# Side-chain swaps in a minibinder against a Coemansia SWIRM domain-containing protein

The starting design was a 92-residue minibinder that lay with its first two helices against a SWIRM domain-containing protein from Coemansia, possibly represented here by a single domain. Every structure and binding outcome described here was predicted by computation, not measured.

Target sequence: MKPSVSTCNVRWAKAPPMDISRYPLAQTLSPAEQECCSNLRLLPEQYIEVKHTLIHAGRTYPRGSFKKRDAQKLCHIDVNKTSKVFEWFVKLNWVPNTLCRNLNKIV

Starting design: QDDLIASLLSHAKEKKLSRKELVEHFEAFGRIYRRRNKFLSRFFREIAEKIEKNEKNYRKEFRRELRRLAREAKKSKEVSEEYKEAIEKIAQ

Folding the sequences together gives this model.
């Protein structure tokens, strides 16, 4: 059983959440991911494309070198929405965090 | 290795989708692959069209189209070996 996300803390102040339940592929997403789509007003297909792109890039870039700016360049949605998904994925450990590597140096 | 295609096709195969829902799913698959793989994107759109046209036996048509996808993907230079293997397993 994979570790699961219990809640989504992603917020989008510019607009109210969107009901995404009726769109194709909504039911392939965890409840937290559906909440992310709803809050960011992303279609499930848009979120899936971003998710795959970010996780793949996180594995492919040299450790600690995959940054928010890189994520924004790779994804084809609003740059601010990309940033929020990226930050959430870092919290979930689905994308490596540059700050996590630097924690032993800074703290 | 790309788990995305396996996840999408398995969802479509395992869930008892209506004809309309299945068409919508394959149209979405086509959009997801538009910039990722032109061969797959076009094939998914063709599957959506064929399912839309076949009201009486759309589930049988869907299974037939999955098997055709496996055969055509195997011939294509545009599909990675990992994708070919994943598609073949799902098409069974």
């Amino acid at each position: 059983m994979k570790p699961s996300v219990s809640t989504c803390n992603v917020r989008w102040a510019k607009a109210p959440p969107m009901d995404i339940s009726r769109y194709p592929l909504a039911q392939t997403l965890s409840p937290a991911e559906q909440e992310c789509c709803s809050n960011l007003r992303l279609l499930p297909e848009q979120y899936i494309e971003v998710k795959h792109t970010l996780i793949h890039a996180g594995r492919t870039y040299p450790r600690g070198s995959f940054k928010k700016r890189d994520a924004q360049k790779l994804c084809h949605i609003d740059v601010n929405k990309t940033s929020k998904v990226f930050e959430w994925f870092v919290k979930l450990n689905w994308v490596p965090n540059t700050l996590c590597r630097n924690l032993n140096k800074i703290v | 290795q790309d788990d995305l295609i396996a996840s999408l096709l398995s969802h479509a195969k395992e869930k008892k989708l209506s004809r309309k829902e299945l068409v919508e799913h394959f149209e979405a698959f086509g959009r997801i692959y538009r910039r990722r793989n032109k061969f797959l994107s076009r094939f998914f759109r063709e599957i959506a069209e064929k399912i839309e046209k076949n009201e009486k036996n759309y589930r049988k048509e869907f299974r037939r189209e999955l098997r055709r996808l496996a055969r055509e993907a195997k011939k294509s230079k545009e599909v990675s070996e990992e994708y070919k293997e994943a598609i073949e397993k799902i098409a069974q």

On binder helix 1, Leu4, Leu8 and His11 rested against target His52, Leu25 and Thr28, respectively. On helix 2, His25 met target Pro24 and Leu25, and Phe29 also touched that leucine. Binder Arg31 and Ile32 lay against target Glu45, with Arg31 forming a salt bridge. Binder Arg35 paired with target Glu49 and hydrogen-bonded to target His76.

At each step, a script made one or more swaps in the working design, the best design up to that point. Residues below belong to the binder unless marked as the target's.

## The contact face of helices 1 and 2

Step 1 introduced p.Ile32Tyr, and the variant was expected to be a much weaker binder than the starting design. Ile32 on helix 2 had rested against target Glu45, whereas the tyrosine variant could not be placed reliably on the target. The large phenolic ring may have been too bulky for this site.

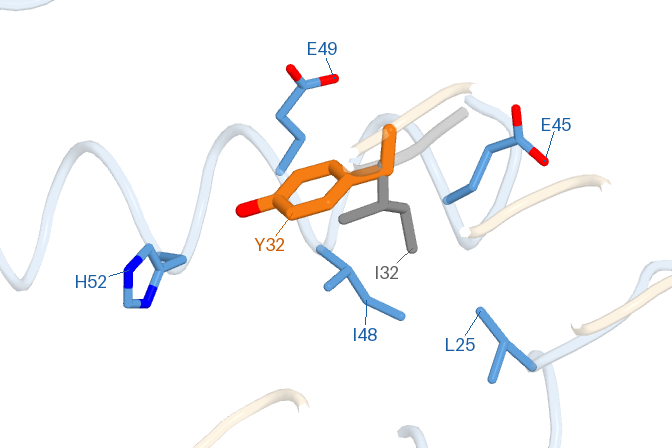
The p.Ile32Tyr variant overlaid on the earlier pose, with the old side chain gray, the new one orange, and target Leu25, Glu45, Ile48, Glu49 and His52 blue. In every panel, a dashed line is a polar contact in that particular model; the text follows the consensus of the predictions, so the two can differ.

With p.Leu4Asn in step 2, a far weaker binder was expected. Leu4, early in helix 1, had leaned on target His52, and no dependable complex emerged with asparagine. A short polar amide was probably a poor substitute for leucine's nonpolar surface.

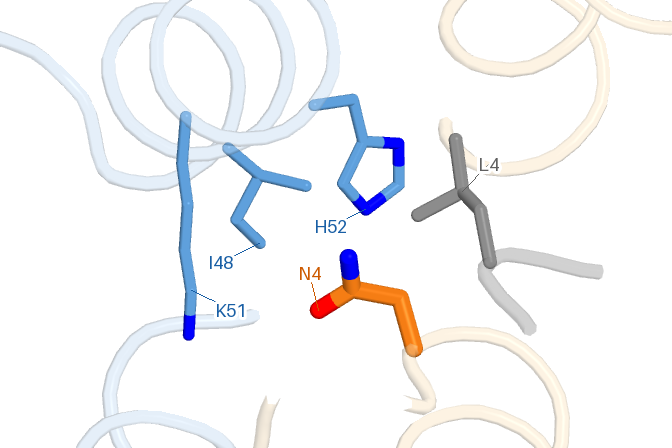
The p.Leu4Asn swap beside target Ile48, Lys51 and His52.

Step 3, p.Glu24Ile + p.Phe29Glu, was expected to give a much weaker binder. On helix 2, Glu24 had only grazed target Pro24, while Phe29 had covered target Leu25. The variant's placement was uncertain. Putting a carboxylate against a leucine was a plausible cost, although the effects of the two swaps could not be separated.

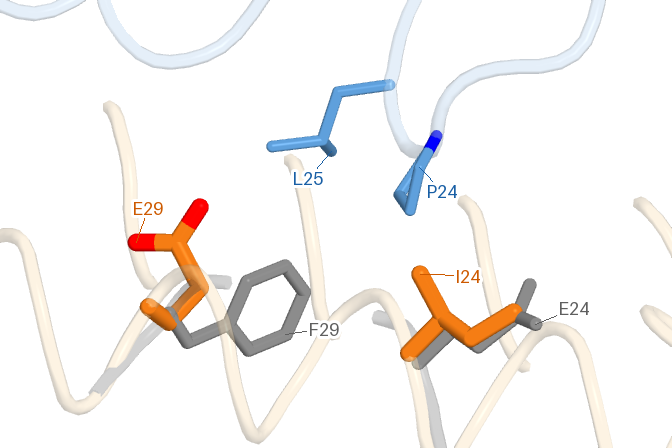
The p.Glu24Ile + p.Phe29Glu variant overlaid on the earlier pose, near target Pro24 and Leu25.

The p.His11Gln variant of step 4 was expected to be a far weaker binder. His11 on helix 1 had lain against target Thr28, and glutamine left the binding mode unresolved. Both side chains can form hydrogen bonds, so the flat shape of the ring may have mattered. The starting design remained the working design.

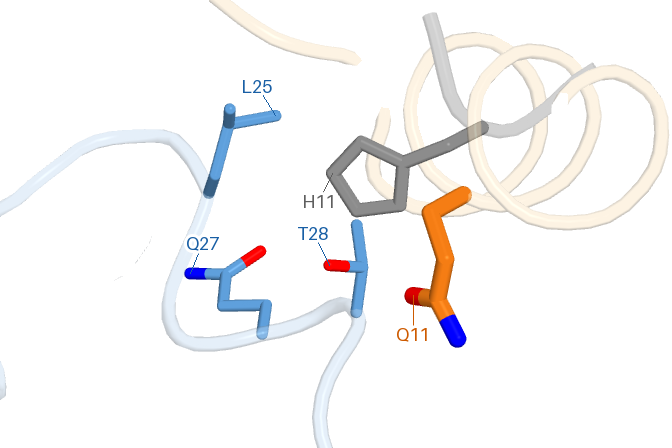
The p.His11Gln swap with target Leu25, Gln27 and Thr28.

Step 5 combined p.Asp3Pro + p.Arg36Phe, and the result was expected to be a stronger binder. Position 3, in a loop, made no lasting target contact with either residue. On helix 2, Arg36 had merely brushed target Glu49, His52 and Thr53, whereas Phe36 settled against the first two. Ala28 gained contact with target Leu25 and Ile32 with target Ile48, while Leu8 moved from target Leu25 to Thr28.

The aromatic ring plausibly covered this helical patch better than a flexible, charged chain, but neither swap was tested alone. Both were carried into the working design.

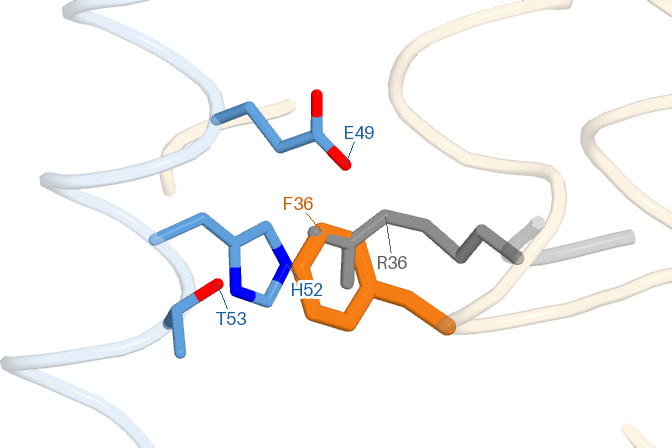
The p.Arg36Phe swap facing target Glu49, His52 and Thr53.

## Around target Thr28, Ile48 and Glu49

In step 6, p.Ile32Val was expected to yield a weaker binder than the new working design. Ile32 had reached both target Glu45 and Ile48, but valine kept only the latter contact. Valine is similarly branched and one carbon smaller, which suggested that isoleucine's extra reach was useful.

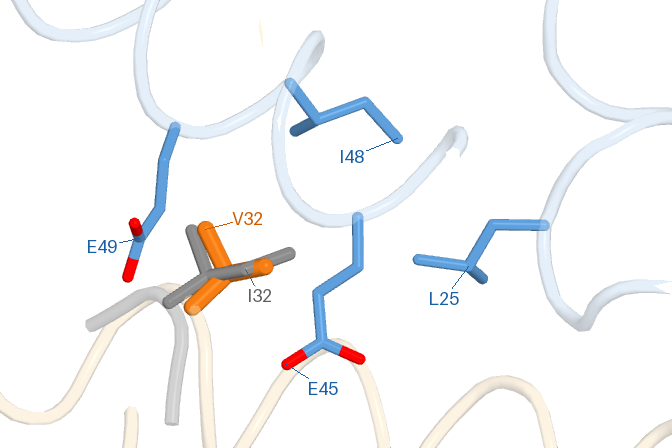
The p.Ile32Val swap among target Leu25, Glu45, Ile48 and Glu49.

Step 7 made p.Ser7Ala, for which a weaker binder was expected. Ser7 on helix 1 had made glancing contact with target Thr28, and alanine had no persistent partner. The hydroxyl may have suited this polar spot, though so faint a contact did not fully explain the result.

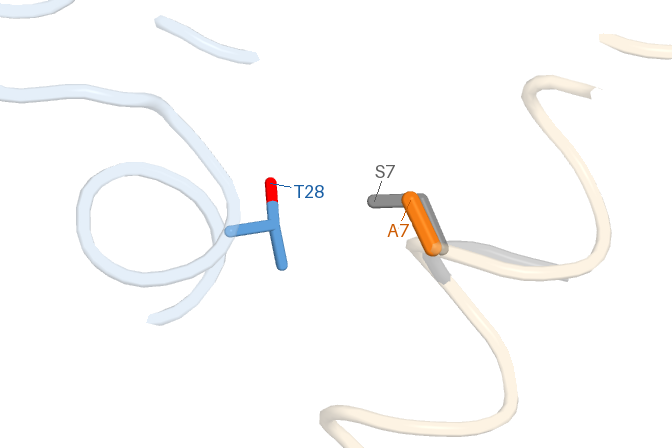
The p.Ser7Ala swap near target Thr28.

After p.Ile32Phe in step 8, the design was expected to be a much weaker binder. Isoleucine had fitted against target Glu45 and Ile48, while phenylalanine gave no trustworthy arrangement. Together with the tyrosine result, this pointed to the bulk or shape of the ring as the problem, since phenylalanine has no hydroxyl to accommodate.

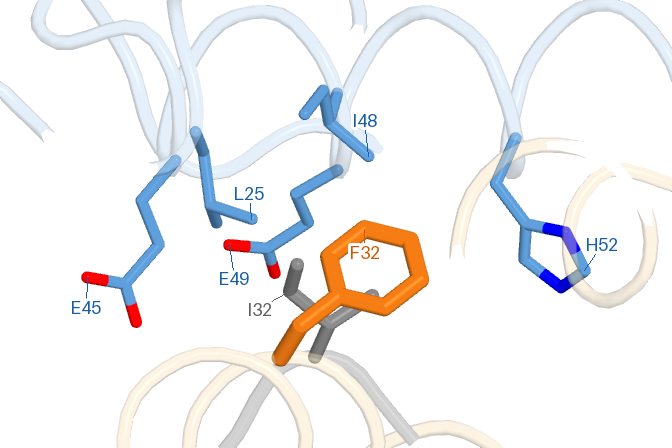
The p.Ile32Phe swap among target Leu25, Glu45, Ile48, Glu49 and His52.

Step 9, p.Arg35Val, was expected to produce a weaker binder. In the working design, Arg35 on helix 2 formed a salt bridge with target Glu49, hydrogen-bonded to the backbone of target Leu74 and lay against target His76. Valine only skimmed target Glu49, apparently lacking the length and charge to replace those interactions.

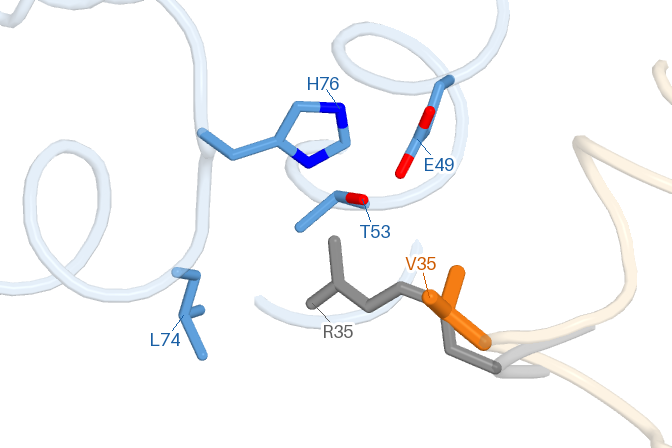
The p.Arg35Val swap with target Glu49, Thr53, Leu74 and His76.

## Around target Thr28, Glu45 and His52

For p.Tyr33Leu in step 10, the expectation was a weaker binder. Tyr33 on helix 2 had pressed against target His52, which leucine scarcely reached, and Arg31 also lost its packing against target Glu45. The broad aromatic side chain probably met the histidine better than a shorter aliphatic one could.

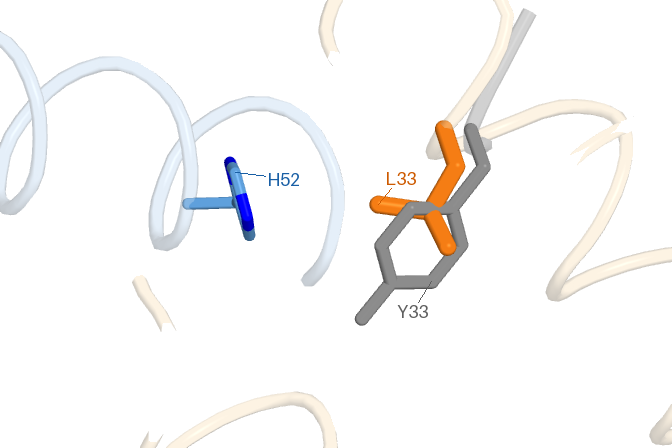
The p.Tyr33Leu swap beside target His52.

Step 11 introduced p.Leu8His, and this variant was expected to be a weaker binder. Leu8 on helix 1 had touched target Thr28, but histidine found no consistent contact. Phe29 gained contact with target Ile48, while Arg31 lost its packing against target Glu45. The more polar ring may have fitted poorly and shifted how the helices sat.

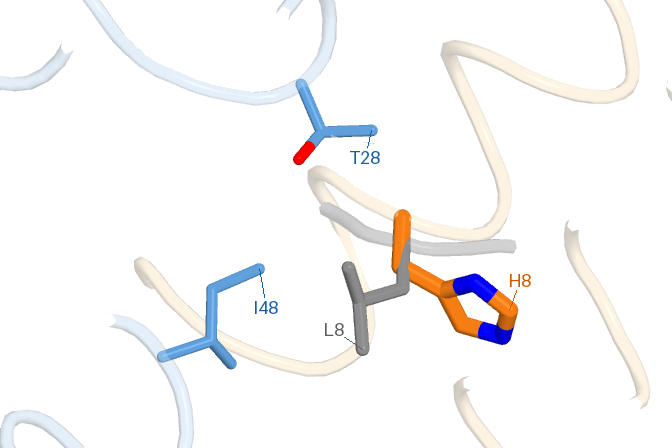
The p.Leu8His swap with target Thr28 and Ile48.

The p.Leu4Gln swap in step 12 was expected to make a weaker binder. Leu4 by then contacted both target Ile48 and His52. Glutamine kept the former, lost the latter and hydrogen-bonded to target Lys51. Further hydrogen bonds linked Asp2 to target His52 and Ser7 to the backbone of target Thr28, while Arg31 lost its packing against target Glu45. The added polar contacts apparently did not repay the lost packing, perhaps because such groups must give up bonds to water first.

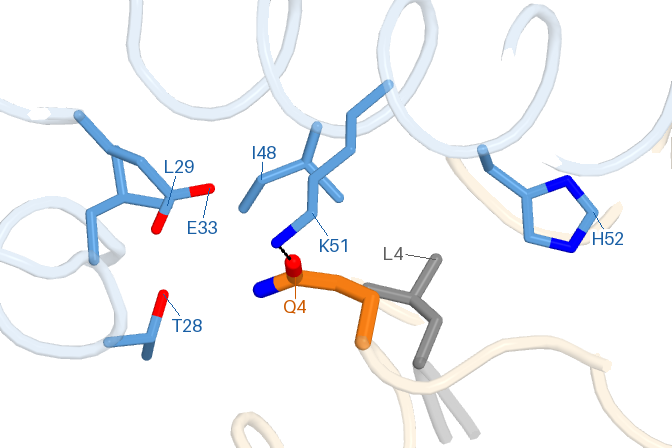
The p.Leu4Gln swap with target Thr28, Ile48, Lys51 and His52.

With p.Arg31Ser in step 13, the design was expected to be a far weaker binder. Arg31 on helix 2 had lain along target Glu45 and paired with its charge. The serine variant had no reliable placement, consistent with a short, neutral side chain supplying neither interaction.

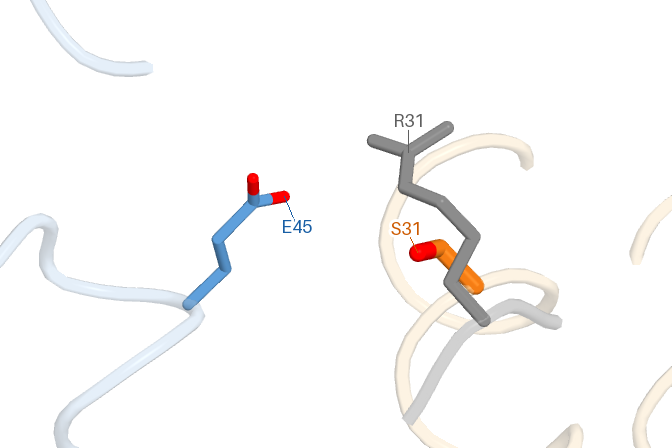
The p.Arg31Ser swap opposite target Glu45.

Step 14 paired p.Arg31Lys + p.Tyr33Arg, and a much weaker binder was expected. The original residues had engaged target Glu45 and His52, respectively, but the variant's contacts could not be assigned with confidence. Keeping a positive charge at position 31 was not enough in this combination. The loss of arginine's broad guanidinium group, the replacement of the aromatic ring, or both could have been responsible.

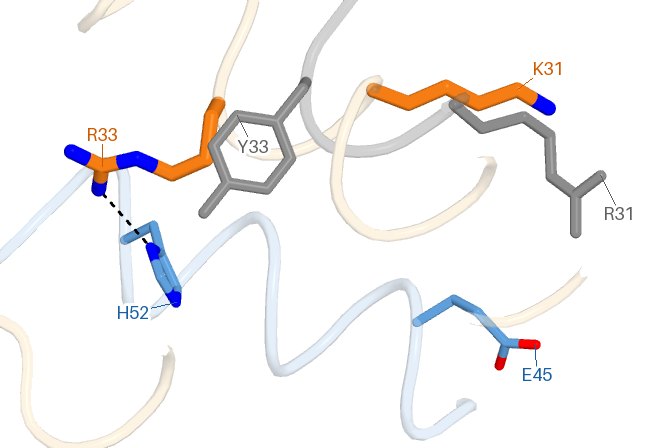
The p.Arg31Lys + p.Tyr33Arg swaps with target Glu45 and His52.

In step 15, p.Leu4Thr was expected to give a weaker binder. Threonine retained leucine's contact with target His52 but not with target Ile48, and Arg31 again lost its packing against target Glu45. Like asparagine and glutamine, it suggested that polarity was unwelcome at position 4. The working design was still that of step 5.

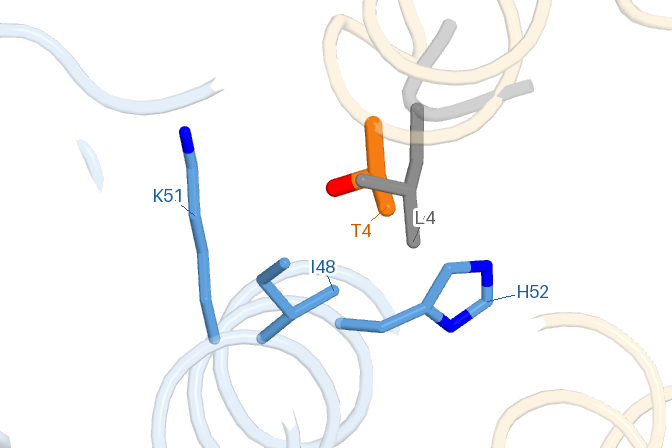
The p.Leu4Thr swap beside target Ile48, Lys51 and His52.

## Helix 2 against target Leu25 and Ile48

Step 16 made p.Phe29Ile, which was expected to produce a stronger binder and entered the working design. Both side chains rested on target Leu25, a loop residue, so the contacts did not explain the gain. Isoleucine preserved the nonpolar pairing and may simply have fitted more comfortably.

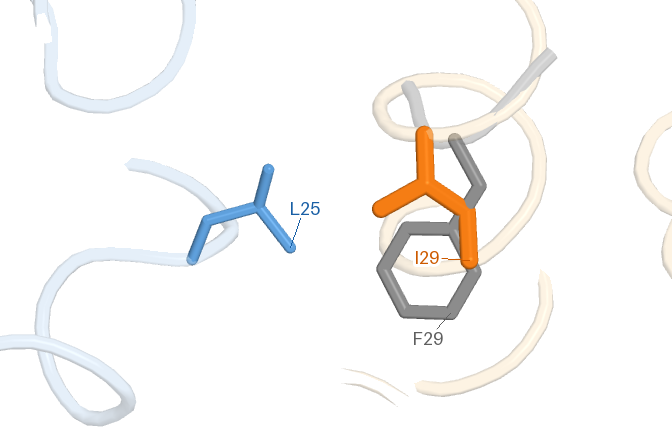
The p.Phe29Ile swap next to target Leu25.

The p.Ile32Lys variant in step 17 was expected to be a much weaker binder and was set aside. Ile32 had spanned target Glu45 and Ile48, and lysine gave no convincing complex. Despite the nearby glutamate, the site appeared to favor compact nonpolar packing over a long, positively charged chain.

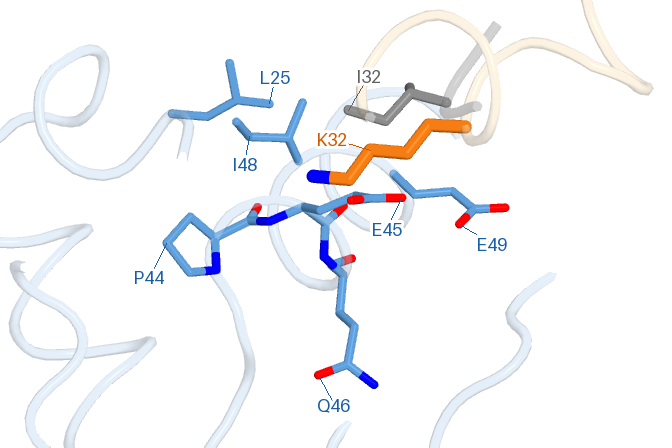
The p.Ile32Lys variant overlaid on the earlier pose, near target Leu25, Glu45, Ile48 and Glu49.

## Helices 1 and 5 near target His52

With p.Leu4Ile in step 18, a stronger binder was expected, and the swap was kept. Leucine had contacted target Ile48 and His52, whereas isoleucine met target Lys51 and His52. Tyr33 renewed its packing against target His52, Arg35 added packing against target Glu49, and Tyr83 on helix 5 gained a hydrogen bond to target His52. Moving the branch point while staying nonpolar may have let the neighboring side chains settle closer.

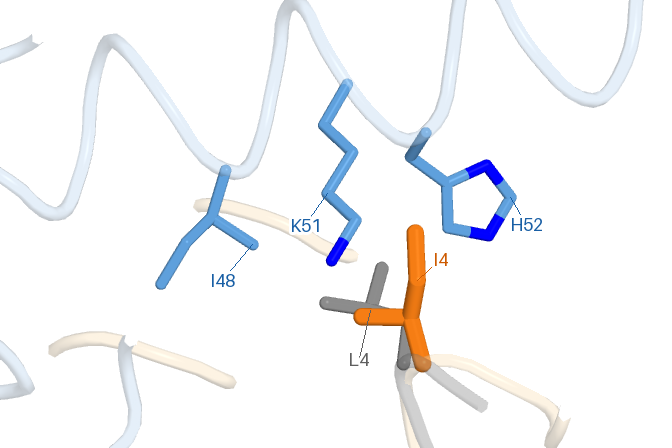
The p.Leu4Ile swap beside target Ile48, Lys51 and His52.

Step 19, p.Tyr83Glu, was expected to leave the binder about as strong as before, and the working design kept tyrosine. Glutamate lost the hydrogen bond to target His52 and formed no stable contact in its place, suggesting that this bond contributed little.

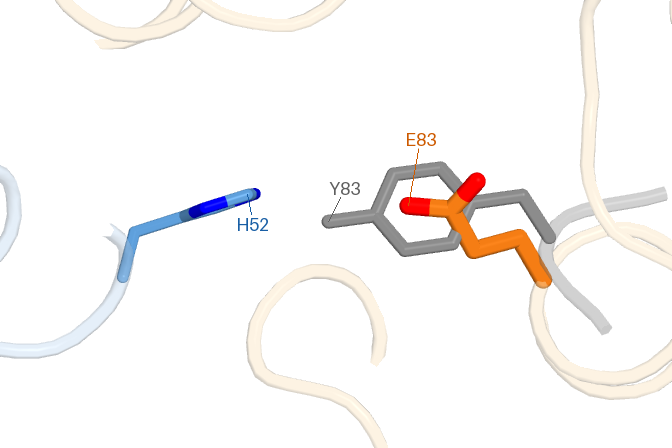
The p.Tyr83Glu swap near target His52.

## The interface as a whole

The best design overall was that of step 18, carrying p.Asp3Pro + p.Leu4Ile + p.Phe29Ile + p.Arg36Phe. It was expected to be a much stronger binder than the starting design, and its interface was predicted with confidence.

Final design: QDPIIASLLSHAKEKKLSRKELVEHFEAIGRIYRRFNKFLSRFFREIAEKIEKNEKNYRKEFRRELRRLAREAKKSKEVSEEYKEAIEKIAQ

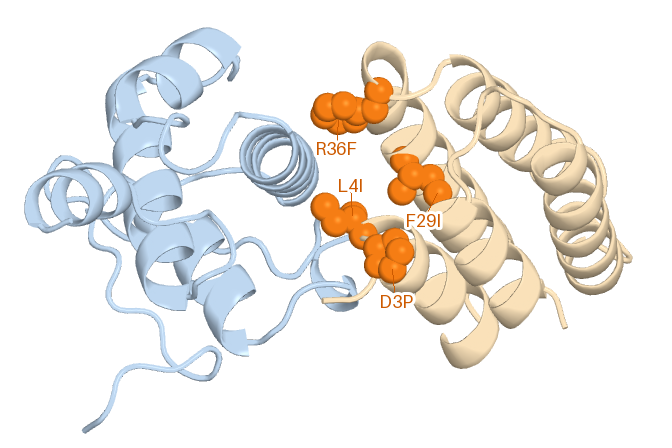
The final complex, with the target pale blue, the binder pale orange and the side chains that differ from the start shown as orange spheres.

The predictions favored nonpolar and aromatic packing from target Leu25 and Thr28 across to target His52, flanked by salt bridges. On helix 1, they favored isoleucine at position 4 against target Lys51 and His52, leucine at 8 against target Thr28, histidine at 11 against target Gln27 and Thr28, and serine over alanine at 7.

On helix 2, they favored isoleucine at 29 for target Leu25 and at 32 for target Glu45 and Ile48, with arginines at 31 and 35 pairing with target Glu45 and Glu49. Aromatic rings at 33 and 36 appeared to suit target His52, although Phe36 was introduced only together with Pro3. His25 and Ala28 also touched target Leu25, and Glu82 formed a salt bridge with target Arg59, but none of these was varied. Position 83 tolerated the loss of its hydrogen bond.

The predictions disfavored polar replacements at 4 and 8, short neutral residues in place of the arginines at 31 and 35, and removal of the rings at 11 and 33. At position 32, they argued against shortening the isoleucine, and far more strongly against an aromatic ring or a positive charge.